The target was antibiotic biosynthesis monooxygenase from Actinomycetes.

Target sequence: MLLVCRFATTPDLLARARTALELLTTADGCLGGELGRSVDEPDRWVLTVRFASVDAYRRALSPFPVREHVVPLLSEALADEPATFETLLRAKAGSVEQHESLRA

Starting nanobody, numbered sequentially rather than by an antibody scheme: QVQLQESGGGLVQPGGSLRLSCAASGRINIFSPLGWFRQAPGKGREFVASIIGGIGYTDYTDSVKGRFTISRDNAKNTMYLQMNNLKPEDTATYYCARIANYSDPRSVSSVDHWGQGTQVTVSS

Backbone model:
Amino acid sequence: MLLVCRFATTPDLLARARTALELLTTADGCLGGELGRSVDEPDRWVLTVRFASVDAYRRALSPFPVREHVVPLLSEALADEPATFETLLRAKAGSVEQHESLRA
Amino acid sequence: QVQLQESGGGLVQPGGSLRLSCAASGRINIFSPLGWFRQAPGKGREFVASIIGGIGYTDYTDSVKGRFTISRDNAKNTMYLQMNNLKPEDTATYYCARIANYSDPRSVSSVDHWGQGTQVTVSS
Repeated sequence: MLLVCRFATTPDLLARARTALELLTTADGCLGGELGRSVDEPDRWVLTVRFASVDAYRRALSPFPVREHVVPLLSEALADEPATFETLLRAKAGSVEQHESLRA
Repeated sequence: QVQLQESGGGLVQPGGSLRLSCAASGRINIFSPLGWFRQAPGKGREFVASIIGGIGYTDYTDSVKGRFTISRDNAKNTMYLQMNNLKPEDTATYYCARIANYSDPRSVSSVDHWGQGTQVTVSS
């Protein structure tokens, strides 16, 4: 499960993203995350967080501290692009794993 | 500016079912909480259910748990409330809402956009 949220520059984005990453990366099944700023469009940012499964993603985002501090940030993401993706391929050190789609 | 429009209200007998729909006129971020509130005659608006579509989180007031199901179709930008086993005490005007205060999401004061409401009447 991949969370990919894009933002325009807003006040305190870096501090809010730091809090979001701290909360999310302490959850079981969170594989890591990053906040990046576009090299070519400096008013554009991306928050990425990776999860082992859809269940891990839902469990990480369900606690009240996360809903209070992280979900408001995610709700400010640019809505013209999808933000949630199934992980179908995952690779590390040249080894590729294929994951089954949960699409109905 | 976001506009919310409810539909699907009506008159039903006790034990019956209705499905309410809430269409949004603008794109709403999948992480924005959406909800249903209701107002019985002579009473204030009260929380019924909410959903955060992007994470699949749902919340229900106790009196509707097991009978009502909230859902969201993000591609259609539409929220639903499936109401089963309806009771006379469910009679109210039902409002869809966008919830802006995530610290107190059940409160009427946390809503920043309301629909116009749809009437649900449960009587024999």

The structures and binding effects described here are plausible, but all were computed and none measured.

## Step 1: Y57R

Binder Y57, in CDR2, lay against target R67. Predicted affinity fell when it became arginine, so the starting design remained the template. No reliable binding arrangement emerged, possibly because the mutation brought positive charges together.

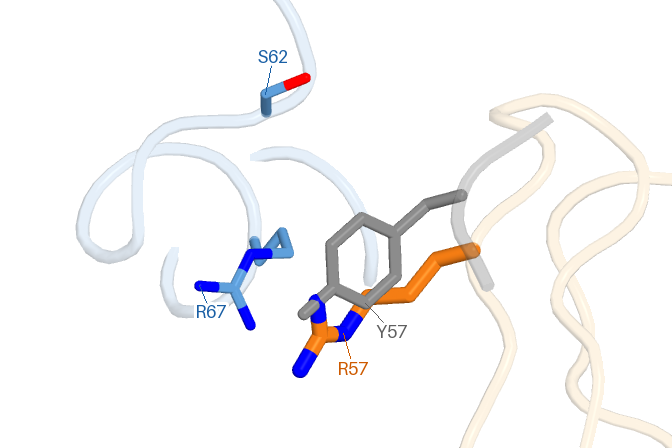
Y57R beside target S62 and R67, with the old side chain in gray, the new one in orange and target residues in blue. Here and below, any dashes link polar atoms that lie close in one sampled model; the discussion ignores those that don't recur across predictions.

## Step 2: Y57L

Leucine replaced the same tyrosine ring beside target R67. This too was predicted to diminish binding. L57 still reached R67, but binder I52 no longer did, and binder F31 lost target C5 and A83. The ring may have helped position the wider interface.

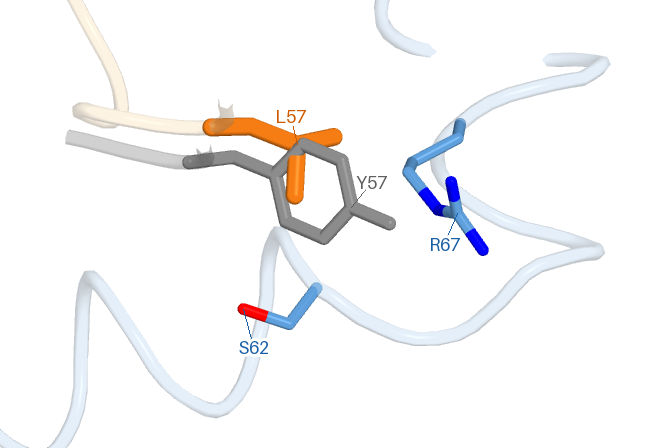
Y57L with target S62 and R67.

## Step 3: I55L

Binder I55, a CDR2 residue touching target Y57 and L61, became its isomer leucine. Predicted affinity fell sharply. The complex could not be modelled with confidence, suggesting that isoleucine's shape, branched close to the backbone, mattered beyond its hydrophobicity.

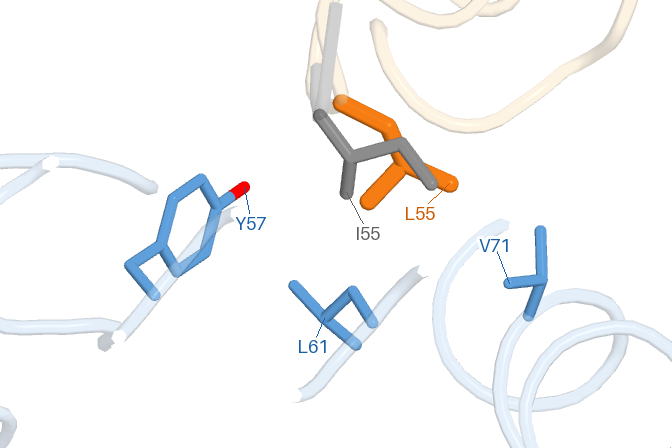
I55L among target Y57, L61 and V71.

## Step 4: F31L

In CDR1, F31 nestled among target L3, C5, L74, S75 and A83. Substituting leucine was predicted to be highly damaging. No dependable pose remained, perhaps because leucine could not fill this largely nonpolar pocket as the ring had.

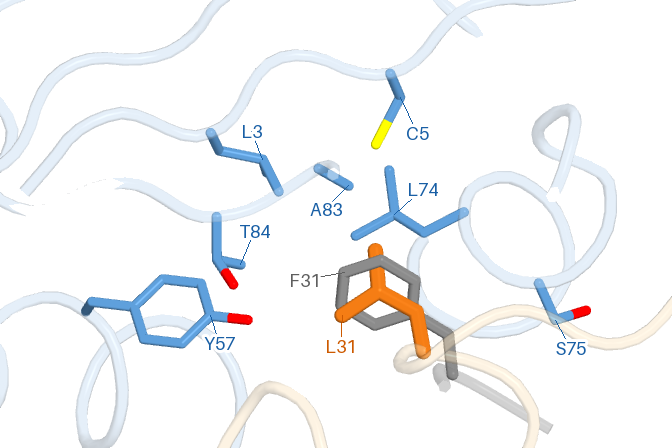
F31L with target L3, C5, Y57, L74, S75, A83 and T84.

## Step 5: F31I

Isoleucine next replaced the binder ring that occupied that pocket. Again, predicted affinity dropped steeply. The nanobody's placement became uncertain, consistent with the pocket needing a larger, flatter side chain.

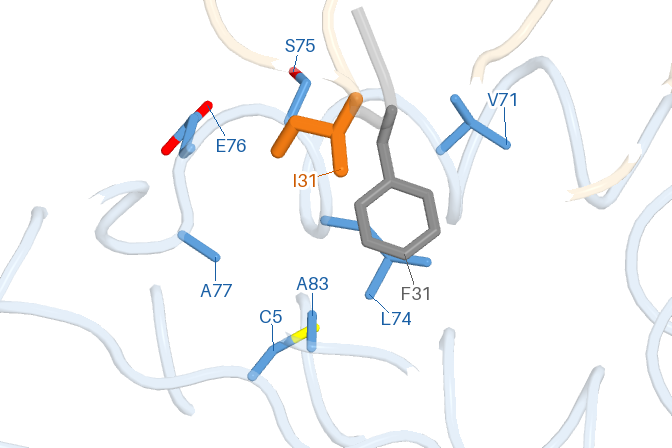
F31I overlaid on the template's pose, near target C5, V71, L74, S75 and A83.

## Step 6: Y57P

Binder Y57, the neighbour of target R67, became proline, which constrains the backbone. The mutation was predicted to be damaging. P57 touched target R58 and L61 instead, and binder F31 and I55 found new partners. However, binder G54 lost its backbone hydrogen bond to target Y57, and F31 lost target S75, so the rearrangement apparently cost more than it returned.

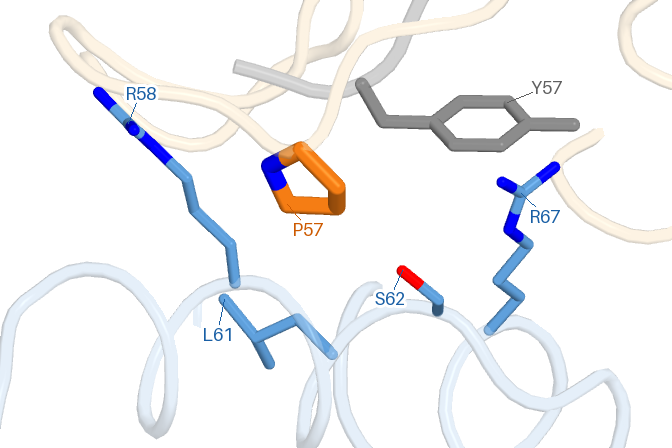
Y57P with target R58, L61, S62 and R67.

## Step 7: N29Y

N29 in CDR1 hydrogen-bonded to the backbone of target L74, S75 and A77. Tyrosine here was predicted to diminish binding greatly. No convincing complex formed in the model, probably because a bulky phenol could not reproduce the compact amide's bonding geometry.

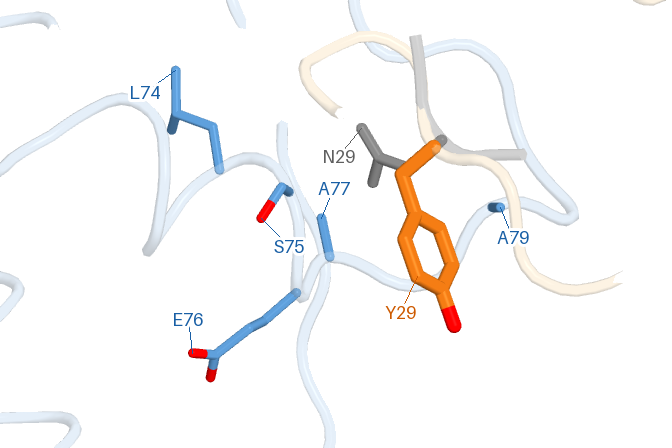
N29Y overlaid on the template's pose, beside target L74, S75, E76, A77 and A79.

## Step 8: F31V/G54M/I55L

These mutations altered the binder's pocket-filling F31, along with G54, whose backbone bonded to target Y57, and I55, which touched target Y57 and L61. Predicted affinity fell far below the template's. The pose was unresolved and blame could not be divided, though I55L alone had already been very costly.

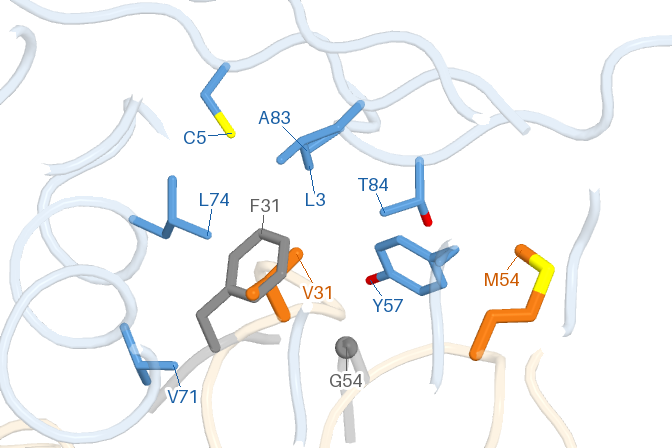
F31V/G54M with target L3, C5, Y57, V71, L74, A83 and T84.

## Step 9: I52L

I52 in CDR2 rested against target R67 and V71. Exchanging it for leucine was predicted to be severely damaging. There was no trustworthy pose to inspect, but as at binder position 55, the fit may have depended on where the side chain branched.

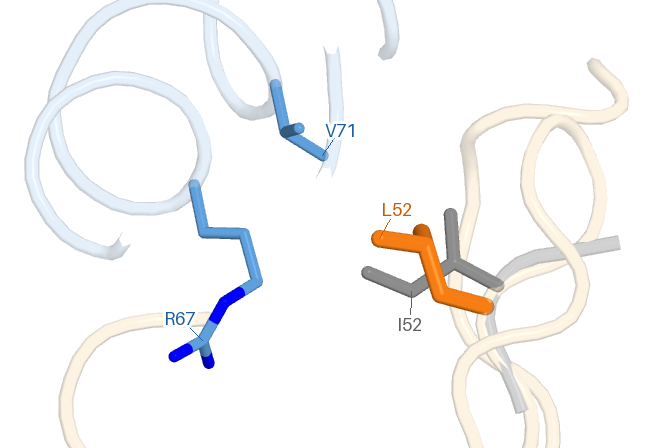
I52L beside target R67 and V71.

## Step 10: R27L/F31E/I55M

R27 in CDR1, hydrogen-bonded to the backbone of target A79 and D80, was mutated together with binder F31 in the pocket and I55 beside target Y57 and L61. A large fall in predicted affinity followed. The binding arrangement was uncertain. Burying glutamate's charge in a nonpolar pocket was a plausible cause, although this step did not isolate it.

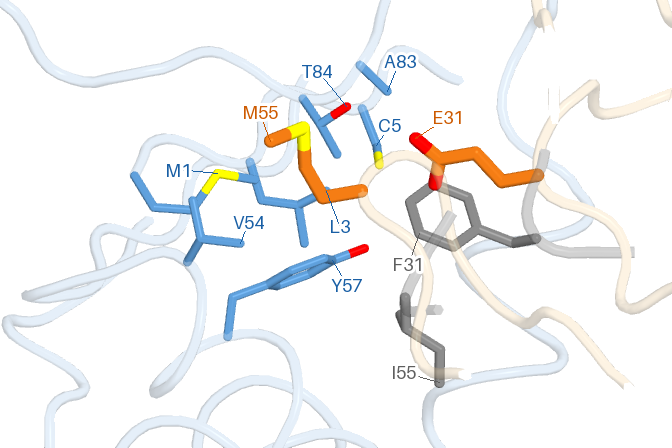
F31E/I55M with target M1, L3, C5, V54, Y57, A83 and T84.

## Step 11: Y102G

Y102 in CDR3 leaned on target V71 and P72 and hydrogen-bonded to S75. Removing its side chain was predicted to diminish binding. Glycine made no lasting contact, binder S103 lost its hydrogen bond to target E68, and binder F31 lost target C5. A new bond from binder N101 to target S75 apparently could not compensate.

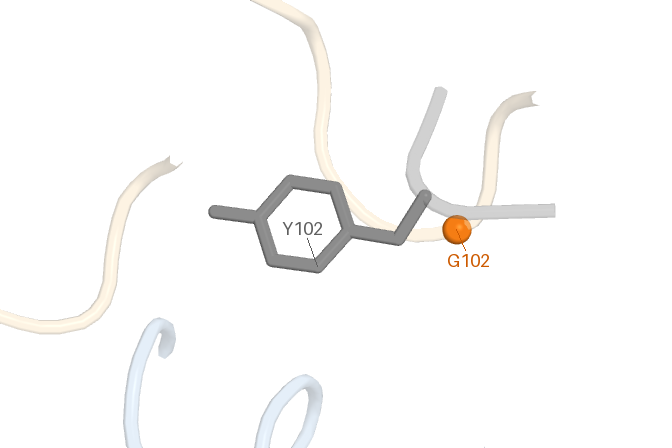
Y102G with the template overlaid on the new pose and no target residue close enough to draw.

## Step 12: V108A

V108, a CDR3 residue without persistent target contact, was trimmed to alanine. Predicted affinity rose, and this variant became the template.

A108 also stayed clear of the target, but contacts shifted elsewhere. Binder P33 met target V71, and binder I55 took over from I52 against target R67. Binder Y102 gained target F64 while giving up P72 and its hydrogen bond to S75. The benefit was probably indirect, perhaps through how CDR3 settled.

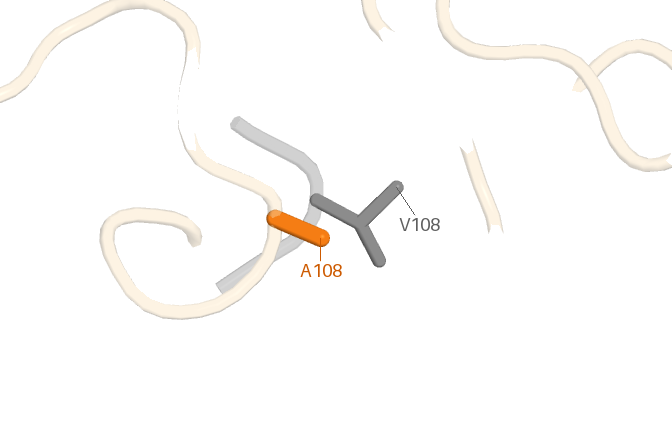
V108A, with no target residue close enough to draw.

## Step 13: Y57W

In the new template, binder Y57 both touched and hydrogen-bonded to target R67. Enlarging it to tryptophan was predicted to be strongly damaging. W57 spread across target L61, S62, R67 and V71, but the hydrogen bond disappeared, binder F31 lost target C5 and A83, and binder P33 lost target V71. Extra local packing may have come at the expense of the pocket.

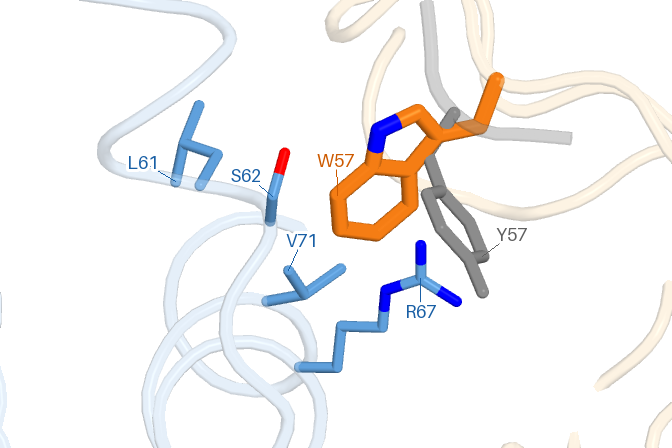
Y57W among target L61, S62, R67 and V71.

## Step 14: R27L/S32A/G53S

Before these mutations, binder R27 touched target A79 and D80 and bonded to the A79 backbone. Binder S32 only grazed target S75, and binder G53 had no stable contact. The combination was predicted to be advantageous and joined V108A in the template.

L27 merely brushed A79, A32 still grazed S75, and S53 found no steady partner. These contacts did not explain the gain, and no single mutation could be credited.

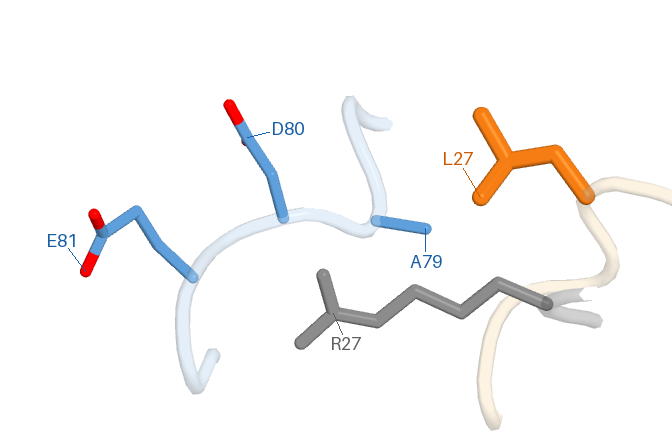
R27L near target A79, D80 and E81.

## Step 15: Y102W

By now, binder Y102 lay against target F64 and R67 and hydrogen-bonded to the latter. With tryptophan in its place, predicted affinity fell. W102 sat on target V71 and P72 instead, while binder P33 lost V71 and binder P105 lost F64. The larger ring may have fitted less well along this helical surface.

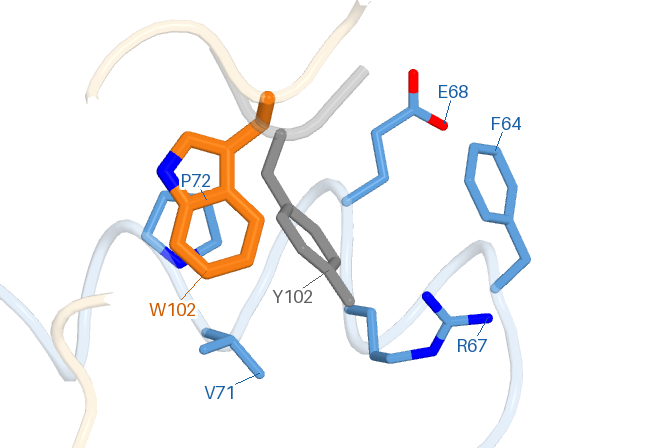
Y102W with target F64, R67, E68, V71 and P72.

## Step 16: P33L

P33 in CDR1, which touched target V71, became leucine. The mutation was predicted to boost binding substantially and was carried into the template.

L33 itself had no consistent target contact. In CDR3, Y102 regained target P72 and S103 settled against target E68, while the loop's contacts with target F64 and Y102's hydrogen bond to target R67 were lost. Releasing proline's backbone constraint may have let the loops seat more favorably.

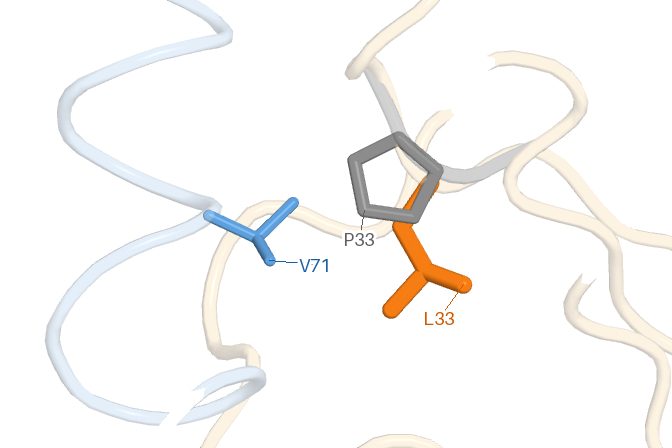
P33L beside target V71.

## Step 17: G54M

Binder G54, hydrogen-bonded through its backbone to target Y57, received a methionine side chain. Predicted affinity fell heavily, and the template was retained. M54 kept that bond and reached target T84, but binder F31 lost target C5 and A83, and binder Y57 lost its hydrogen bond to target R67. The added bulk probably displaced these neighbours.

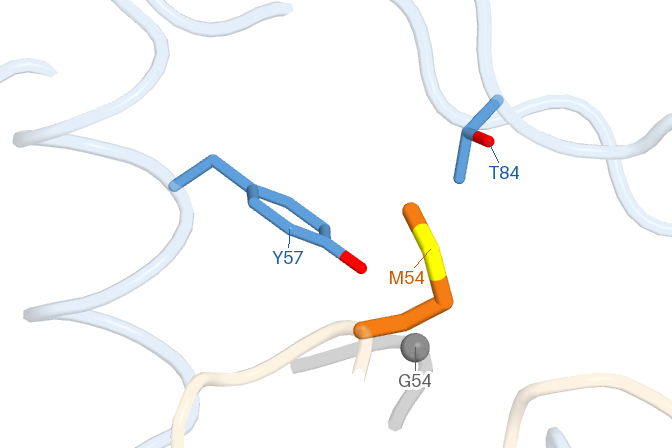
G54M with target Y57 and T84.

## What the predictions favor

The best design came from step 16 and carried R27L/S32A/P33L/G53S/V108A. Its predicted affinity was far above the starting nanobody's, and its interface was modelled with confidence.

Final sequence: QVQLQESGGGLVQPGGSLRLSCAASGLINIFALLGWFRQAPGKGREFVASIISGIGYTDYTDSVKGRFTISRDNAKNTMYLQMNNLKPEDTATYYCARIANYSDPRSASSVDHWGQGTQVTVSS

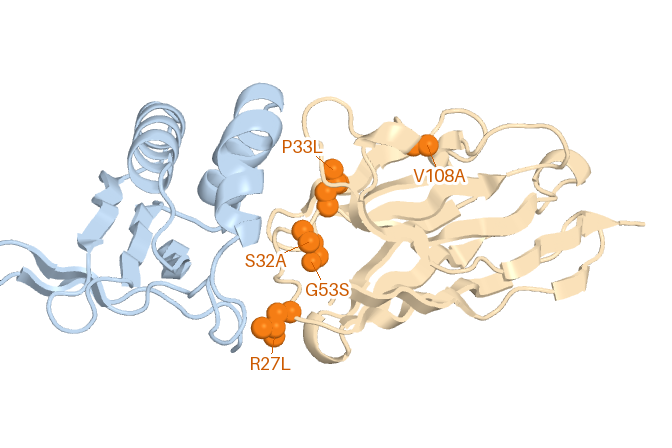
The final complex, with the target in pale blue, the binder in pale orange and side chains that differ from the start as orange spheres.

In CDR1, the predictions favor phenylalanine at 31 for the pocket around target L3, C5, L74 and A83, and a compact asparagine at 29 to bond with the target backbone at L74, S75 and A77. In CDR2, they favor isoleucine at 52 against target V71, isoleucine at 55 against target L61 and R67, glycine at 54 beside target Y57, and tyrosine at 57 to engage target R67. In CDR3, tyrosine at 102 covered target V71 and P72, while S103, never itself mutated, hydrogen-bonded to target E68.

The predictions argue against smaller aliphatic residues at binder position 31, leucine at 52 or 55, added bulk at 29 or 54, and replacing the tyrosines at 57 and 102. New contacts alone were a poor guide, especially when F31 lost part of its pocket. Predicted binding improved when these core residues were preserved and the mutations fell around them, leaving side chains that had little or no contact with the target.